The target is a plasmid stabilisation system protein from Neisseriaceae, or perhaps one domain of it. Proteins of this name generally belong to toxin-antitoxin systems, which help bacteria hold on to their plasmids. The target's sequence is: MNILWSNEAEEGLITILAHVADFAGVASAEKYLNEFERLIQLAAANPHMGKAGLIPNTRELFPIRGKYRIVYEIQDDVLWIVALKSTRQLHGE

Where on it does a binder sit? The site is mostly helical. Asn7, Glu10, Glu11, Leu13, Ile14, Leu17, Ala18, Ala21, Val26, Ala29, Glu30, Leu33 and Glu37 lie in helices, Trp5 in a strand, and Ser6 in a loop. So a binder meets greasy patches broken up by acidic side chains.

The binder is a nanobody, numbered here straight along its chain. The starting sequence is: EVQLVESGGGLVQTGDSLRLSCAASGSTSLILGMAWFRQAPGKQRELVARVNHFGNTEYADFAKVRFTISRDTAKQTVYLQMSSLRPEDTAVYYCAVRDVRGTYWGQGTQVTVSS

Folding the sequences together gives this model.
């Protein structure tokens, strides 16, 4: 199954990896990227493994001990990554 | 820390093609995106095309039909294939690389398209 990333999800990934590199170094950011990719590939092979999302037809993955949320949906045999966000900073000002 | 080596610019005729390349080297393999920008005399620098870590591309409207961005991940090199060149494409073309710590810029390569 092909995987495509929305612009919002791509920017979320970049923001997260920049923050991880800042506080824990580039090697840690690479480990986080690898884990995100591993879990998304598993979902592409097993589309229903994610938790049913609040929005109809979406599912959610919670990598890194639940510190992040990946929102995806299946459309036309494509796994669409809709959003990737930190779960800690849900109420920014 | 990340060093960029641009090549492929020069003087060409209207209608010609040109291939720019930019090789990234240095301290990290975690490159998240690569891009080409251009700046014509008296104008602001503008995006031409970009490609991210996953291979997704974005093009400026003027570039969509005539230019193609591609990358070689093994060499950490980005290319810009420019076709059907016009005098308004005359500019300094800059390579840009984004990693997790910031954006790095090349020194630019001149492209001049004569009538």
């Amino acid at each position: 199954m092909n995987i495509l990333w929305s612009n919002e999800a791509e920017e979320g990934l970049i923001t997260i990896l920049a923050h991880v590199a800042d506080f824990a170094g580039v090697a840690s950011a690479e480990k986080y990227l690898n884990e995100f990719e591993r879990l998304i590939q598993l979902a592409a092979a097993n589309p229903h493994m994610g938790k049913a999302g609040l929005i109809p037809n979406t599912r959610e993955l919670f990598p890194i001990r639940g510190k992040y949320r990946i929102v995806y949906e299946i459309q036309d045999d494509v796994l669409w990554i809709v959003a990737l966000k930190s779960t800690r900073q849900l109420h920014g000002e | 820390e990340v060093q960029l080596v641009e090549s492929g610019g020069g003087l060409v005729q209207t209608g010609d093609s040109l291939r720019l390349s930019c090789a990234a080297s240095g301290s990290t393999s975690l490159i998240l995106g690569m891009a080409w920008f251009r700046q014509a005399p008296g104008k602001q620098r503008e995006l031409v095309a970009r490609v991210n870590h996953f291979g997704n591309t974005e093009y400026a409207d003027f570039a969509k039909v005539r230019f193609t961005i591609s990358r070689d991940t093994a060499k950490q090199t980005v290319y810009l294939q420019m076709s059907s060149l016009r005098p308004e494409d005359t500019a300094v073309y800059y390579c840009a690389v984004r990693d997790v710590r910031g954006t790095y810029w090349g020194q630019g390569t001149q492209v001049t398209v004569s009538s």

In its modelled complex, the first binding loop (CDR1) sets Leu30 against the target's Ala29, Glu30 and Leu33, and Leu32 against Ile14 and Leu17. In the second loop (CDR2), Asn52 hydrogen-bonds to Glu10, His53 packs on Leu33 and hydrogen-bonds to Glu37, and Phe54 packs on Trp5, Leu13 and Glu37. In the third (CDR3), Arg98 packs on Ile14, and Val100 on Leu17 and Ala21. Every structure and every binding outcome here is computed; nothing was measured.

What would you expect from a variant with alanine in place of Ser29, serine in place of Leu30 and phenylalanine in place of Arg98?

Prediction: expect weaker binding, so the parent stays. Leu30 gives up its packing on Ala29, Glu30 and Leu33, Arg98 its packing on Ile14, and the variant's pose is too uncertain to show replacements. Ser29 had no steady contact to lose. Serine is small and polar, which may suit the greasy patch poorly, though three mutations share the result.

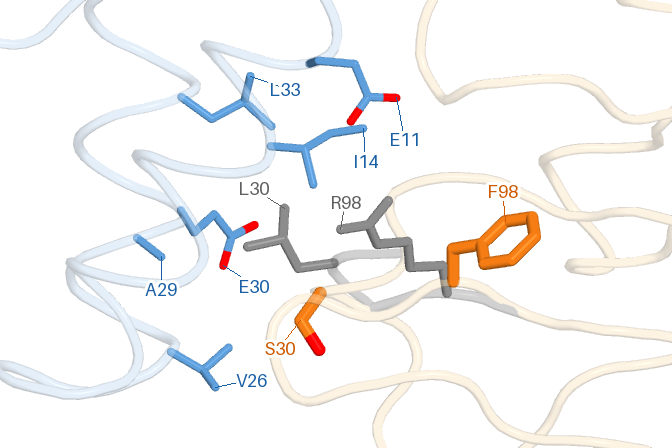
Serine in place of Leu30 and phenylalanine in place of Arg98, laid onto the earlier pose near the target's Ile14, Ala29 and Leu33; old side chains are gray, new ones orange, target residues blue. These views use one predicted model apiece and draw its polar contacts as dashes; the text counts only contacts that most of the models share.

Would isoleucine in place of Leu30, together with leucine in place of Arg98, tighten or loosen the grip on the target?

Prediction: loosen it; the parent is kept. The same two parent contacts are at stake, Leu30 on Ala29, Glu30 and Leu33, and Arg98 on Ile14. No reliable new ones can be read. Isoleucine is as greasy as leucine, so greasiness alone doesn't account for the result, and the contacts don't say more.

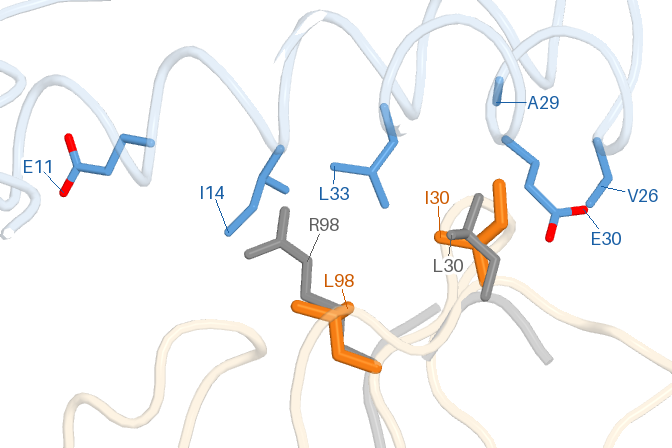
Isoleucine in place of Leu30 and leucine in place of Arg98, with the target's Ile14, Ala29, Glu30 and Leu33.

Now CDR3. Is the variant with threonine in place of Val100 and leucine in place of Arg101 a better binder than the parent?

Prediction: no, it's the poorer binder, and the parent stands. Val100 packs on the target's Leu17 and Ala21, while Arg101 only grazes Val26. The model can't place either newcomer with confidence. Threonine is close to valine in size but more polar, a plausible handicap against Leu17 and Ala21. The leucine can't be judged separately.

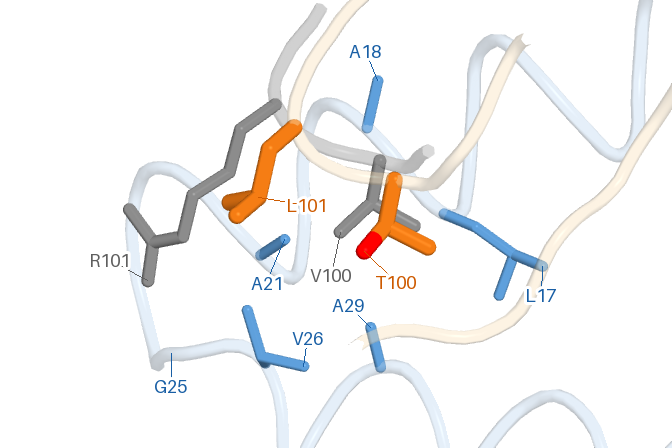
Threonine in place of Val100 and leucine in place of Arg101, near the target's Leu17, Ala21 and Val26.

Estimate whether alanine in place of Ser29, with phenylalanine in place of Leu30, improves, impairs or maintains binding.

Prediction: it likely impairs binding, and the parent carries on. Ser29 makes no steady contact, so the visible stake is Leu30's packing on Ala29, Glu30 and Leu33. The variant's own contacts remain unclear. Phenylalanine is greasy too, but bulkier, and may not fit where leucine did.

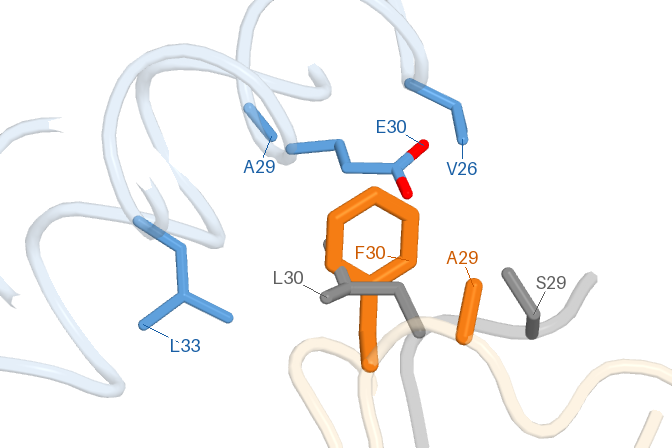
Phenylalanine in place of Leu30 and alanine in place of Ser29, with the target's Val26, Ala29, Glu30 and Leu33.

Take valine in place of Ser29, arginine in place of Leu32 and proline in place of Arg50. Is the trio expected to be affinity-enhancing or affinity-reducing?

Prediction: reducing, so the parent is unchanged. Leu32 packs on the target's Ile14 and Leu17; Arg50, in CDR2, just brushes Asn7; Ser29 has no steady partner. None of the three replacements settles into a trustworthy position. A charged arginine probably sits badly against Ile14 and Leu17, but its two companions may also matter.

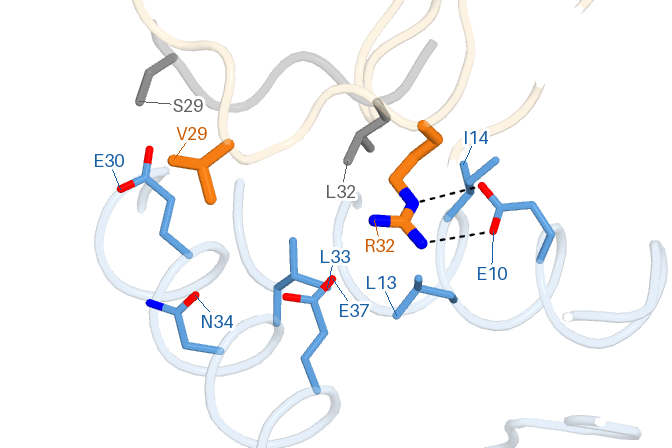
Arginine in place of Leu32 and valine in place of Ser29, with the target's Ile14, Glu30, Leu33 and Glu37.

Suppose you're tempted to drop from the panel the variant with phenylalanine in place of Leu30 and asparagine in place of Arg50. Would that mean missing a better binder?

Prediction: no, drop it; binding declines, and the parent remains. The parent's Leu30 packing on Ala29, Glu30 and Leu33 is again in play, along with Arg50's slight touch on Asn7. The new contacts can't be trusted. Bulk at position 30 may again be the trouble, but asparagine also removes a positive charge.

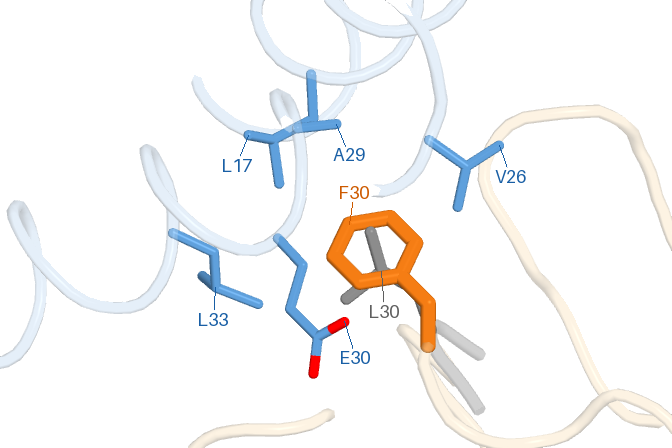
Phenylalanine in place of Leu30, with the target's Leu17, Ala29, Glu30 and Leu33.

What would you expect from asparagine in place of Arg50, arginine in place of Phe54 and methionine in place of Val100?

Prediction: expect weaker binding; the parent holds its place. Phe54 packs on the target's Trp5, Leu13 and Glu37, and Val100 on Leu17 and Ala21, whereas Arg50 scarcely reaches Asn7. The variant yields no dependable contacts in exchange. Arginine lacks the aromatic ring that lay against Trp5, which may count, but the trio can't be untangled.

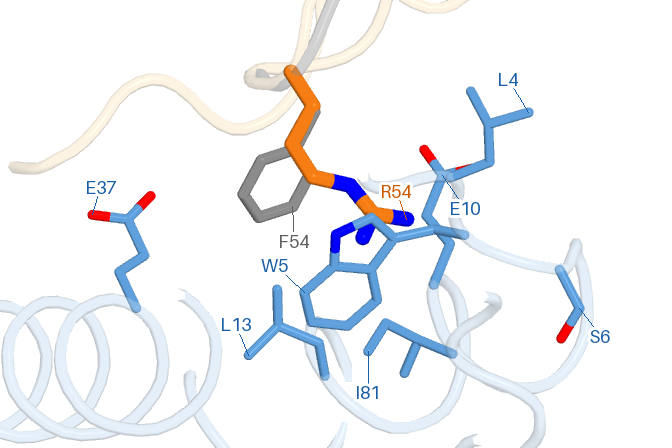
Arginine in place of Phe54, laid onto the earlier pose near the target's Trp5, Glu10, Leu13 and Glu37.

Staying in CDR2, would tyrosine in place of His53, with histidine in place of Phe54, tighten or loosen the grip?

Prediction: tighten it, and this variant becomes the parent. Tyr53 keeps the packing on Leu33 but drops the hydrogen bond to Glu37. His54 packs on Trp5, Glu10 and Glu37 and hydrogen-bonds to both glutamates, where Phe54 had packed on Trp5, Leu13 and Glu37. A polar ring plausibly suits a spot that mixes tryptophan with acids. The two mutations share the credit.

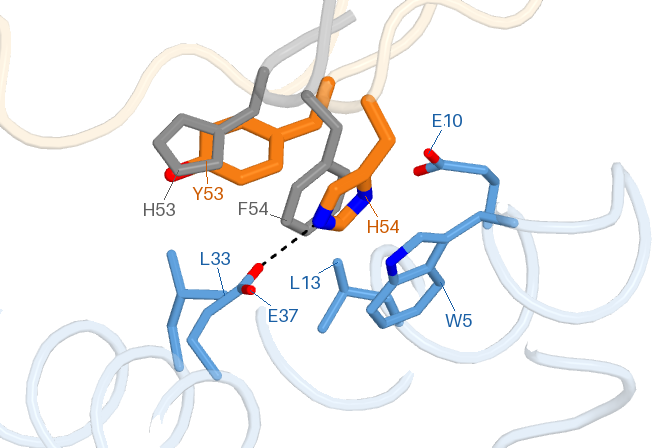
Histidine in place of Phe54 and tyrosine in place of His53, with the target's Trp5, Glu10, Leu33 and Glu37.

Against this new parent, is the variant with tyrosine in place of Asn52 and leucine in place of Arg101 a better binder?

Prediction: yes, and by a large margin; it's the next parent. Asn52 packed on Glu10 alone. Tyr52 packs on Asn7, Glu10, Glu11 and Ile14 and hydrogen-bonds to Glu11. Leu101 packs on Val26, which Arg101 hardly met. Elsewhere, Leu32 gains packing on Leu17 and Asn56 on Glu10. The broad aromatic ring probably helps it cover more of the helix, though leucine may contribute too.

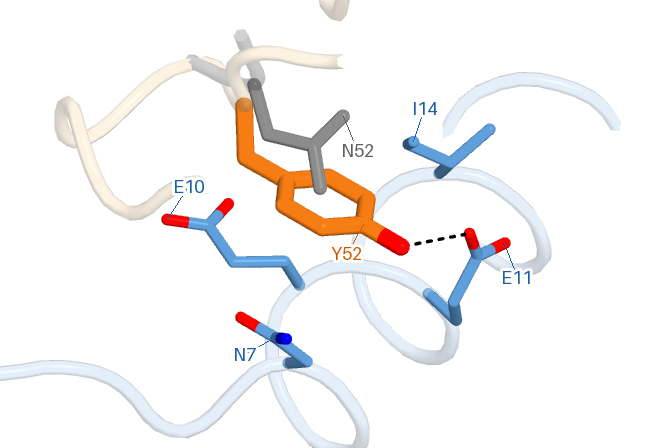
Tyrosine in place of Asn52, with the target's Asn7, Glu10, Glu11 and Ile14.

Estimate whether phenylalanine in place of Leu30, with alanine in place of Tyr52, improves, impairs or maintains binding.

Prediction: it likely impairs binding severely, so the parent stays. Phe30 packs on Ala29 and Glu30 where Leu30 packed on Leu33. Ala52 holds only Glu10, losing Asn7, Glu11 and Ile14, and His54 loses a hydrogen bond to Trp5. Alanine is simply too small to replace the tyrosine's reach, a likely but not isolated cause.

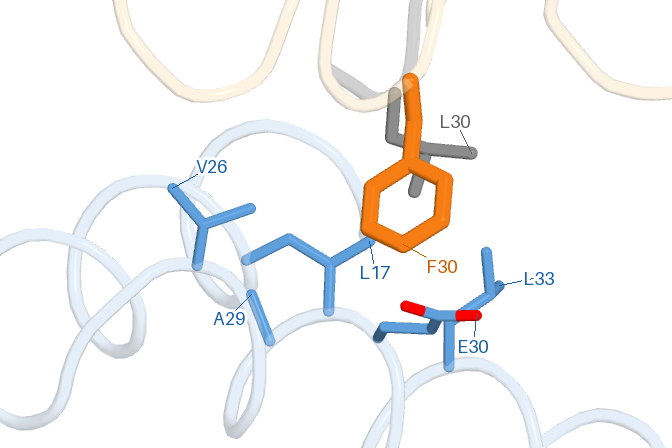
Phenylalanine in place of Leu30, with the target's Leu17, Ala29, Glu30 and Leu33.

Is histidine in place of Tyr53, joined by phenylalanine in place of Thr57, expected to be affinity-enhancing or affinity-reducing?

Prediction: reducing; the parent is retained. Tyr53's packing on Leu33 gives way to a hydrogen bond from His53 to Glu37. Position 57 only skims Asn7 either way, and His54 loses its hydrogen bond to Trp5. Tyrosine's larger ring may simply suit Leu33 better, though the phenylalanine could share the blame.

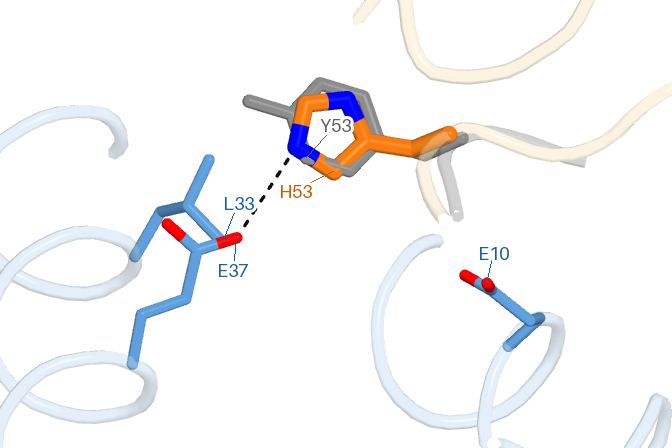
Histidine in place of Tyr53, with the target's Glu10, Leu33 and Glu37.

Would dropping the variant with tyrosine in place of Leu32 and lysine in place of Tyr52 mean missing a better binder?

Prediction: no, drop it; binding falls sharply, and the parent goes on. At stake are Leu32's packing on Ile14 and Leu17, and Tyr52's on Asn7, Glu10, Glu11 and Ile14, with its hydrogen bond to Glu11. The variant's pose is too doubtful to read. Lysine's charge might appeal to the glutamates, but it has no ring to cover Ile14.

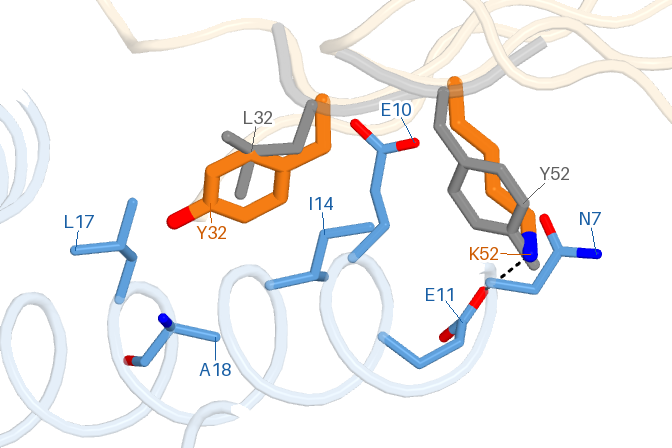
Lysine in place of Tyr52 and tyrosine in place of Leu32, with the target's Glu10, Glu11, Ile14 and Leu17.

What would you expect from glutamine in place of Thr28, with arginine in place of Asn56?

Prediction: expect weaker binding, and no change of parent. Position 28 has no steady contact before or after. Asn56 hydrogen-bonds to the backbone of Trp5 and to Asn7, and packs on Glu10. Arg56 keeps a hydrogen bond to Asn7 and packs there, but loses the other two partners; His54 also loses its hydrogen bond to Trp5. The longer side chain may be too big for this spot.

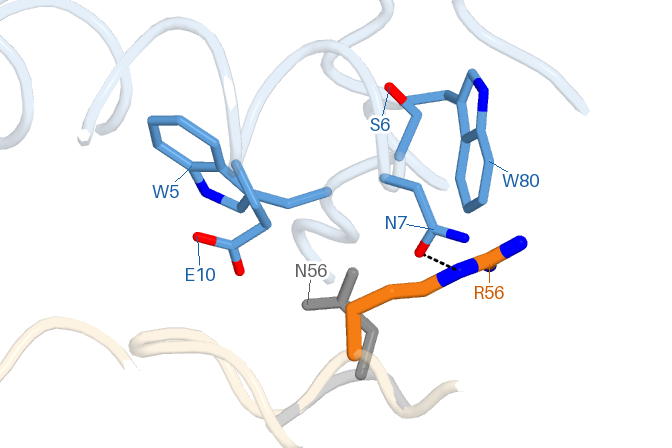
Arginine in place of Asn56, with the target's Trp5, Ser6, Asn7 and Glu10.

Would methionine in place of His54, with arginine in place of Gly55, tighten or loosen the grip?

Prediction: loosen it, by a wide margin; the parent survives. Met54 still packs on Trp5, Glu10 and Glu37, and its backbone still hydrogen-bonds to Glu10. What goes is the histidine side chain's hydrogen bonding to Trp5, Glu10 and Glu37. Arg55 barely grazes Glu10, while Asn56 gains a backbone hydrogen bond to it. Methionine's lack of polarity is a likely weakness, but Arg55 may also do harm.

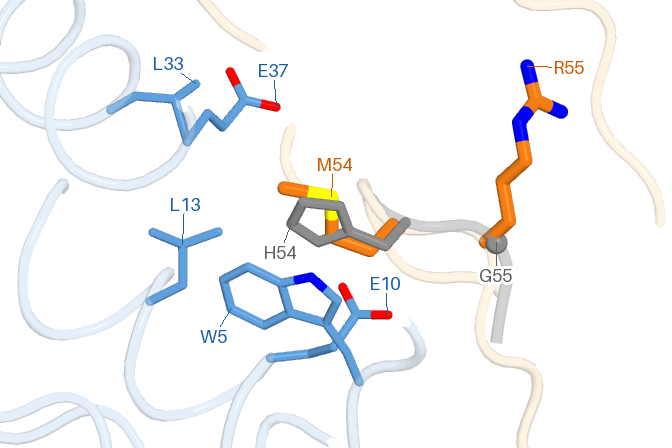
Methionine in place of His54 and arginine in place of Gly55, with the target's Trp5, Glu10, Leu33 and Glu37.

Now consider alanine in place of Ser29, tyrosine in place of Glu58 and leucine in place of Thr103. Is this variant a better binder than the parent?

Prediction: no, they're about on par, and the parent is kept. Ala29 gains packing on Val26, position 58 just touches Asn7 as before, and position 103 has no steady contact either way. Arg98 loses a salt bridge with Glu11. Perhaps the gain and the loss offset each other, or perhaps neither counts for much.

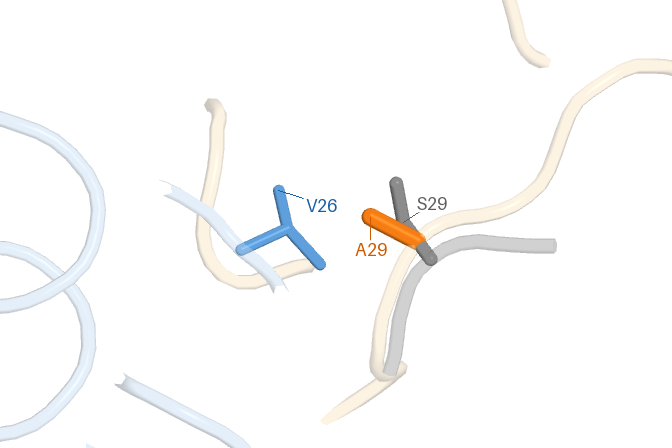
Alanine in place of Ser29, with the target's Val26.

Estimate whether asparagine in place of Leu30, with isoleucine in place of Tyr52, improves, impairs or maintains binding.

Prediction: it likely impairs binding badly, leaving the parent in place. Leu30's packing on Leu33 is at stake, as are Tyr52's contacts with Asn7, Glu10, Glu11 and Ile14. Nothing dependable can be read in their place. Isoleucine is greasy but has no aromatic ring, and asparagine is polar where leucine met leucine; either could hurt.

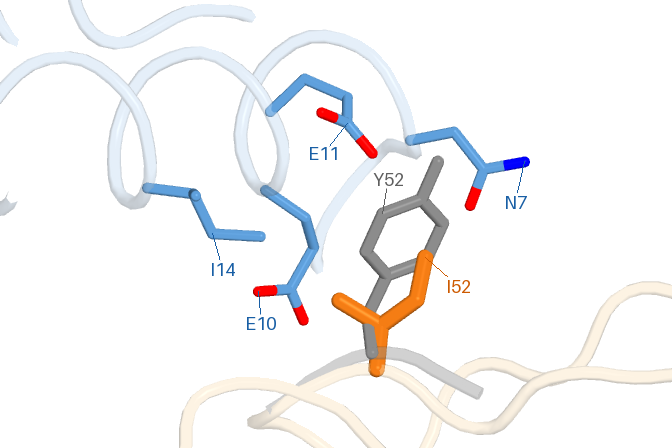
Isoleucine in place of Tyr52, with the target's Asn7, Glu10, Glu11 and Ile14.

Is the set of alanine in place of Gly33, tyrosine in place of Glu58 and tyrosine in place of Arg98 expected to be affinity-enhancing or affinity-reducing?

Prediction: enhancing, and this variant becomes the parent. Yet look at the contacts. Arg98 gives up a salt bridge with Glu11 and packing on Ile14, and Tyr98 finds no steady partner. Ala33 only brushes Ile14, and Tyr58 touches Asn7 as lightly as Glu58 did. The contacts don't explain the gain, and it can't be assigned to any one mutation.

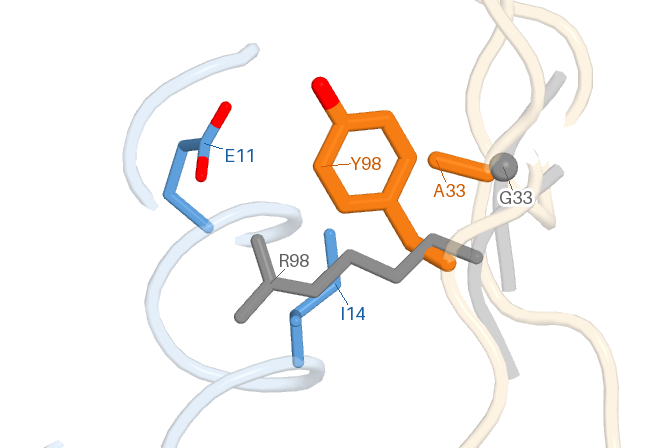
Tyrosine in place of Arg98 and alanine in place of Gly33, with the target's Glu11 and Ile14.

Would dropping the variant with lysine in place of Arg50 and phenylalanine in place of Tyr52 mean missing a better binder?

Prediction: no, it binds about the same, so the parent remains. Lys50 keeps the salt bridge that Arg50 makes with Glu11. Phe52 keeps the packing on Asn7, Glu10, Glu11 and Ile14 and loses only the hydrogen bond to Glu11. Positive charge at 50 and an aromatic ring at 52 both persist, which probably explains the parity.

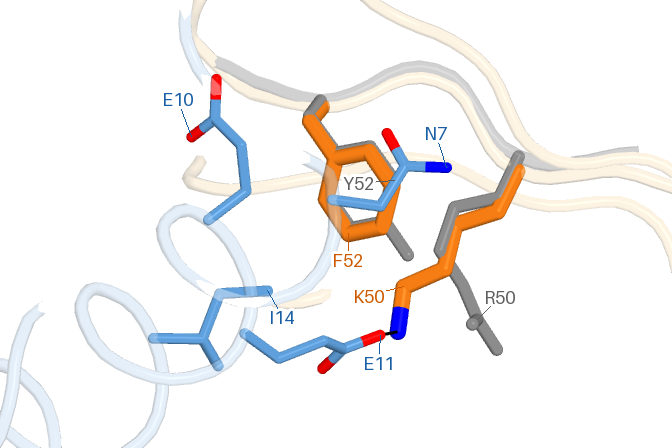
Phenylalanine in place of Tyr52 and lysine in place of Arg50, with the target's Asn7, Glu10, Glu11 and Ile14.

So which design finishes best? It's the parent that carries alanine at 33, tyrosine at 52, 53, 58 and 98, histidine at 54 and leucine at 101. It is predicted to bind far better than the start, with a confident modelled interface. Its sequence is: EVQLVESGGGLVQTGDSLRLSCAASGSTSLILAMAWFRQAPGKQRELVARVYYHGNTYYADFAKVRFTISRDTAKQTVYLQMSSLRPEDTAVYYCAVYDVLGTYWGQGTQVTVSS

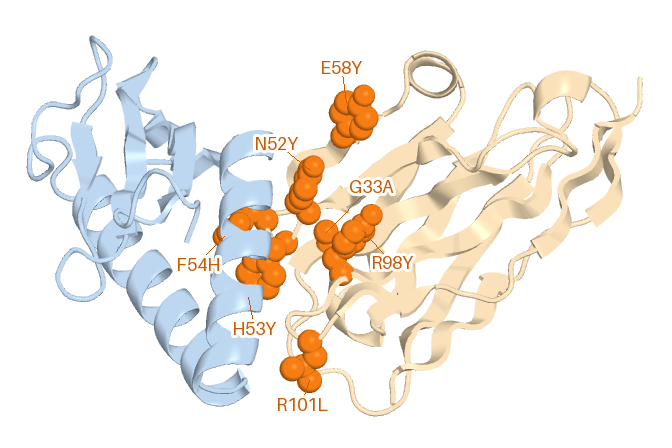
The whole final complex, with the target pale blue, the binder pale orange, and the side chains that differ from the start shown as orange spheres.

What, then, does this target want from a binder? The predictions favor a broad aromatic side chain at position 52, lying over Asn7, Glu10, Glu11 and Ile14. Tyrosine and phenylalanine look interchangeable there, while alanine, lysine and isoleucine all come with large predicted losses, each alongside a second mutation. Next to it, they favor tyrosine at 53 against Leu33, and histidine at 54, whose polar ring can both pack on Trp5 and hydrogen-bond to the glutamates. Asparagine at 56 looks worth keeping for its links to Trp5, Asn7 and Glu10. At 50, a positive charge facing Glu11 seems sound, whether arginine or lysine.

In CDR1, the predictions favor leucine at 30 and at 32, on the greasy stretch formed by Ile14, Leu17 and Leu33. Every replacement tried at either position accompanies a predicted loss, though never alone. In CDR3, valine at 100 fits Leu17, Ala21 and Val26, and leucine at 101 adds packing on Val26, but it appears in one losing pair and one winning pair. Position 98 tolerates tyrosine in good company, so its salt bridge with Glu11 doesn't look essential.

What should you avoid? Small or non-aromatic side chains at 52, charge at 32, loss of the polar ring at 54 and, more tentatively, arginine at 55 or 56. Most of these mutations were tried in groups, so hold each lesson as a likelihood to be tested one change at a time.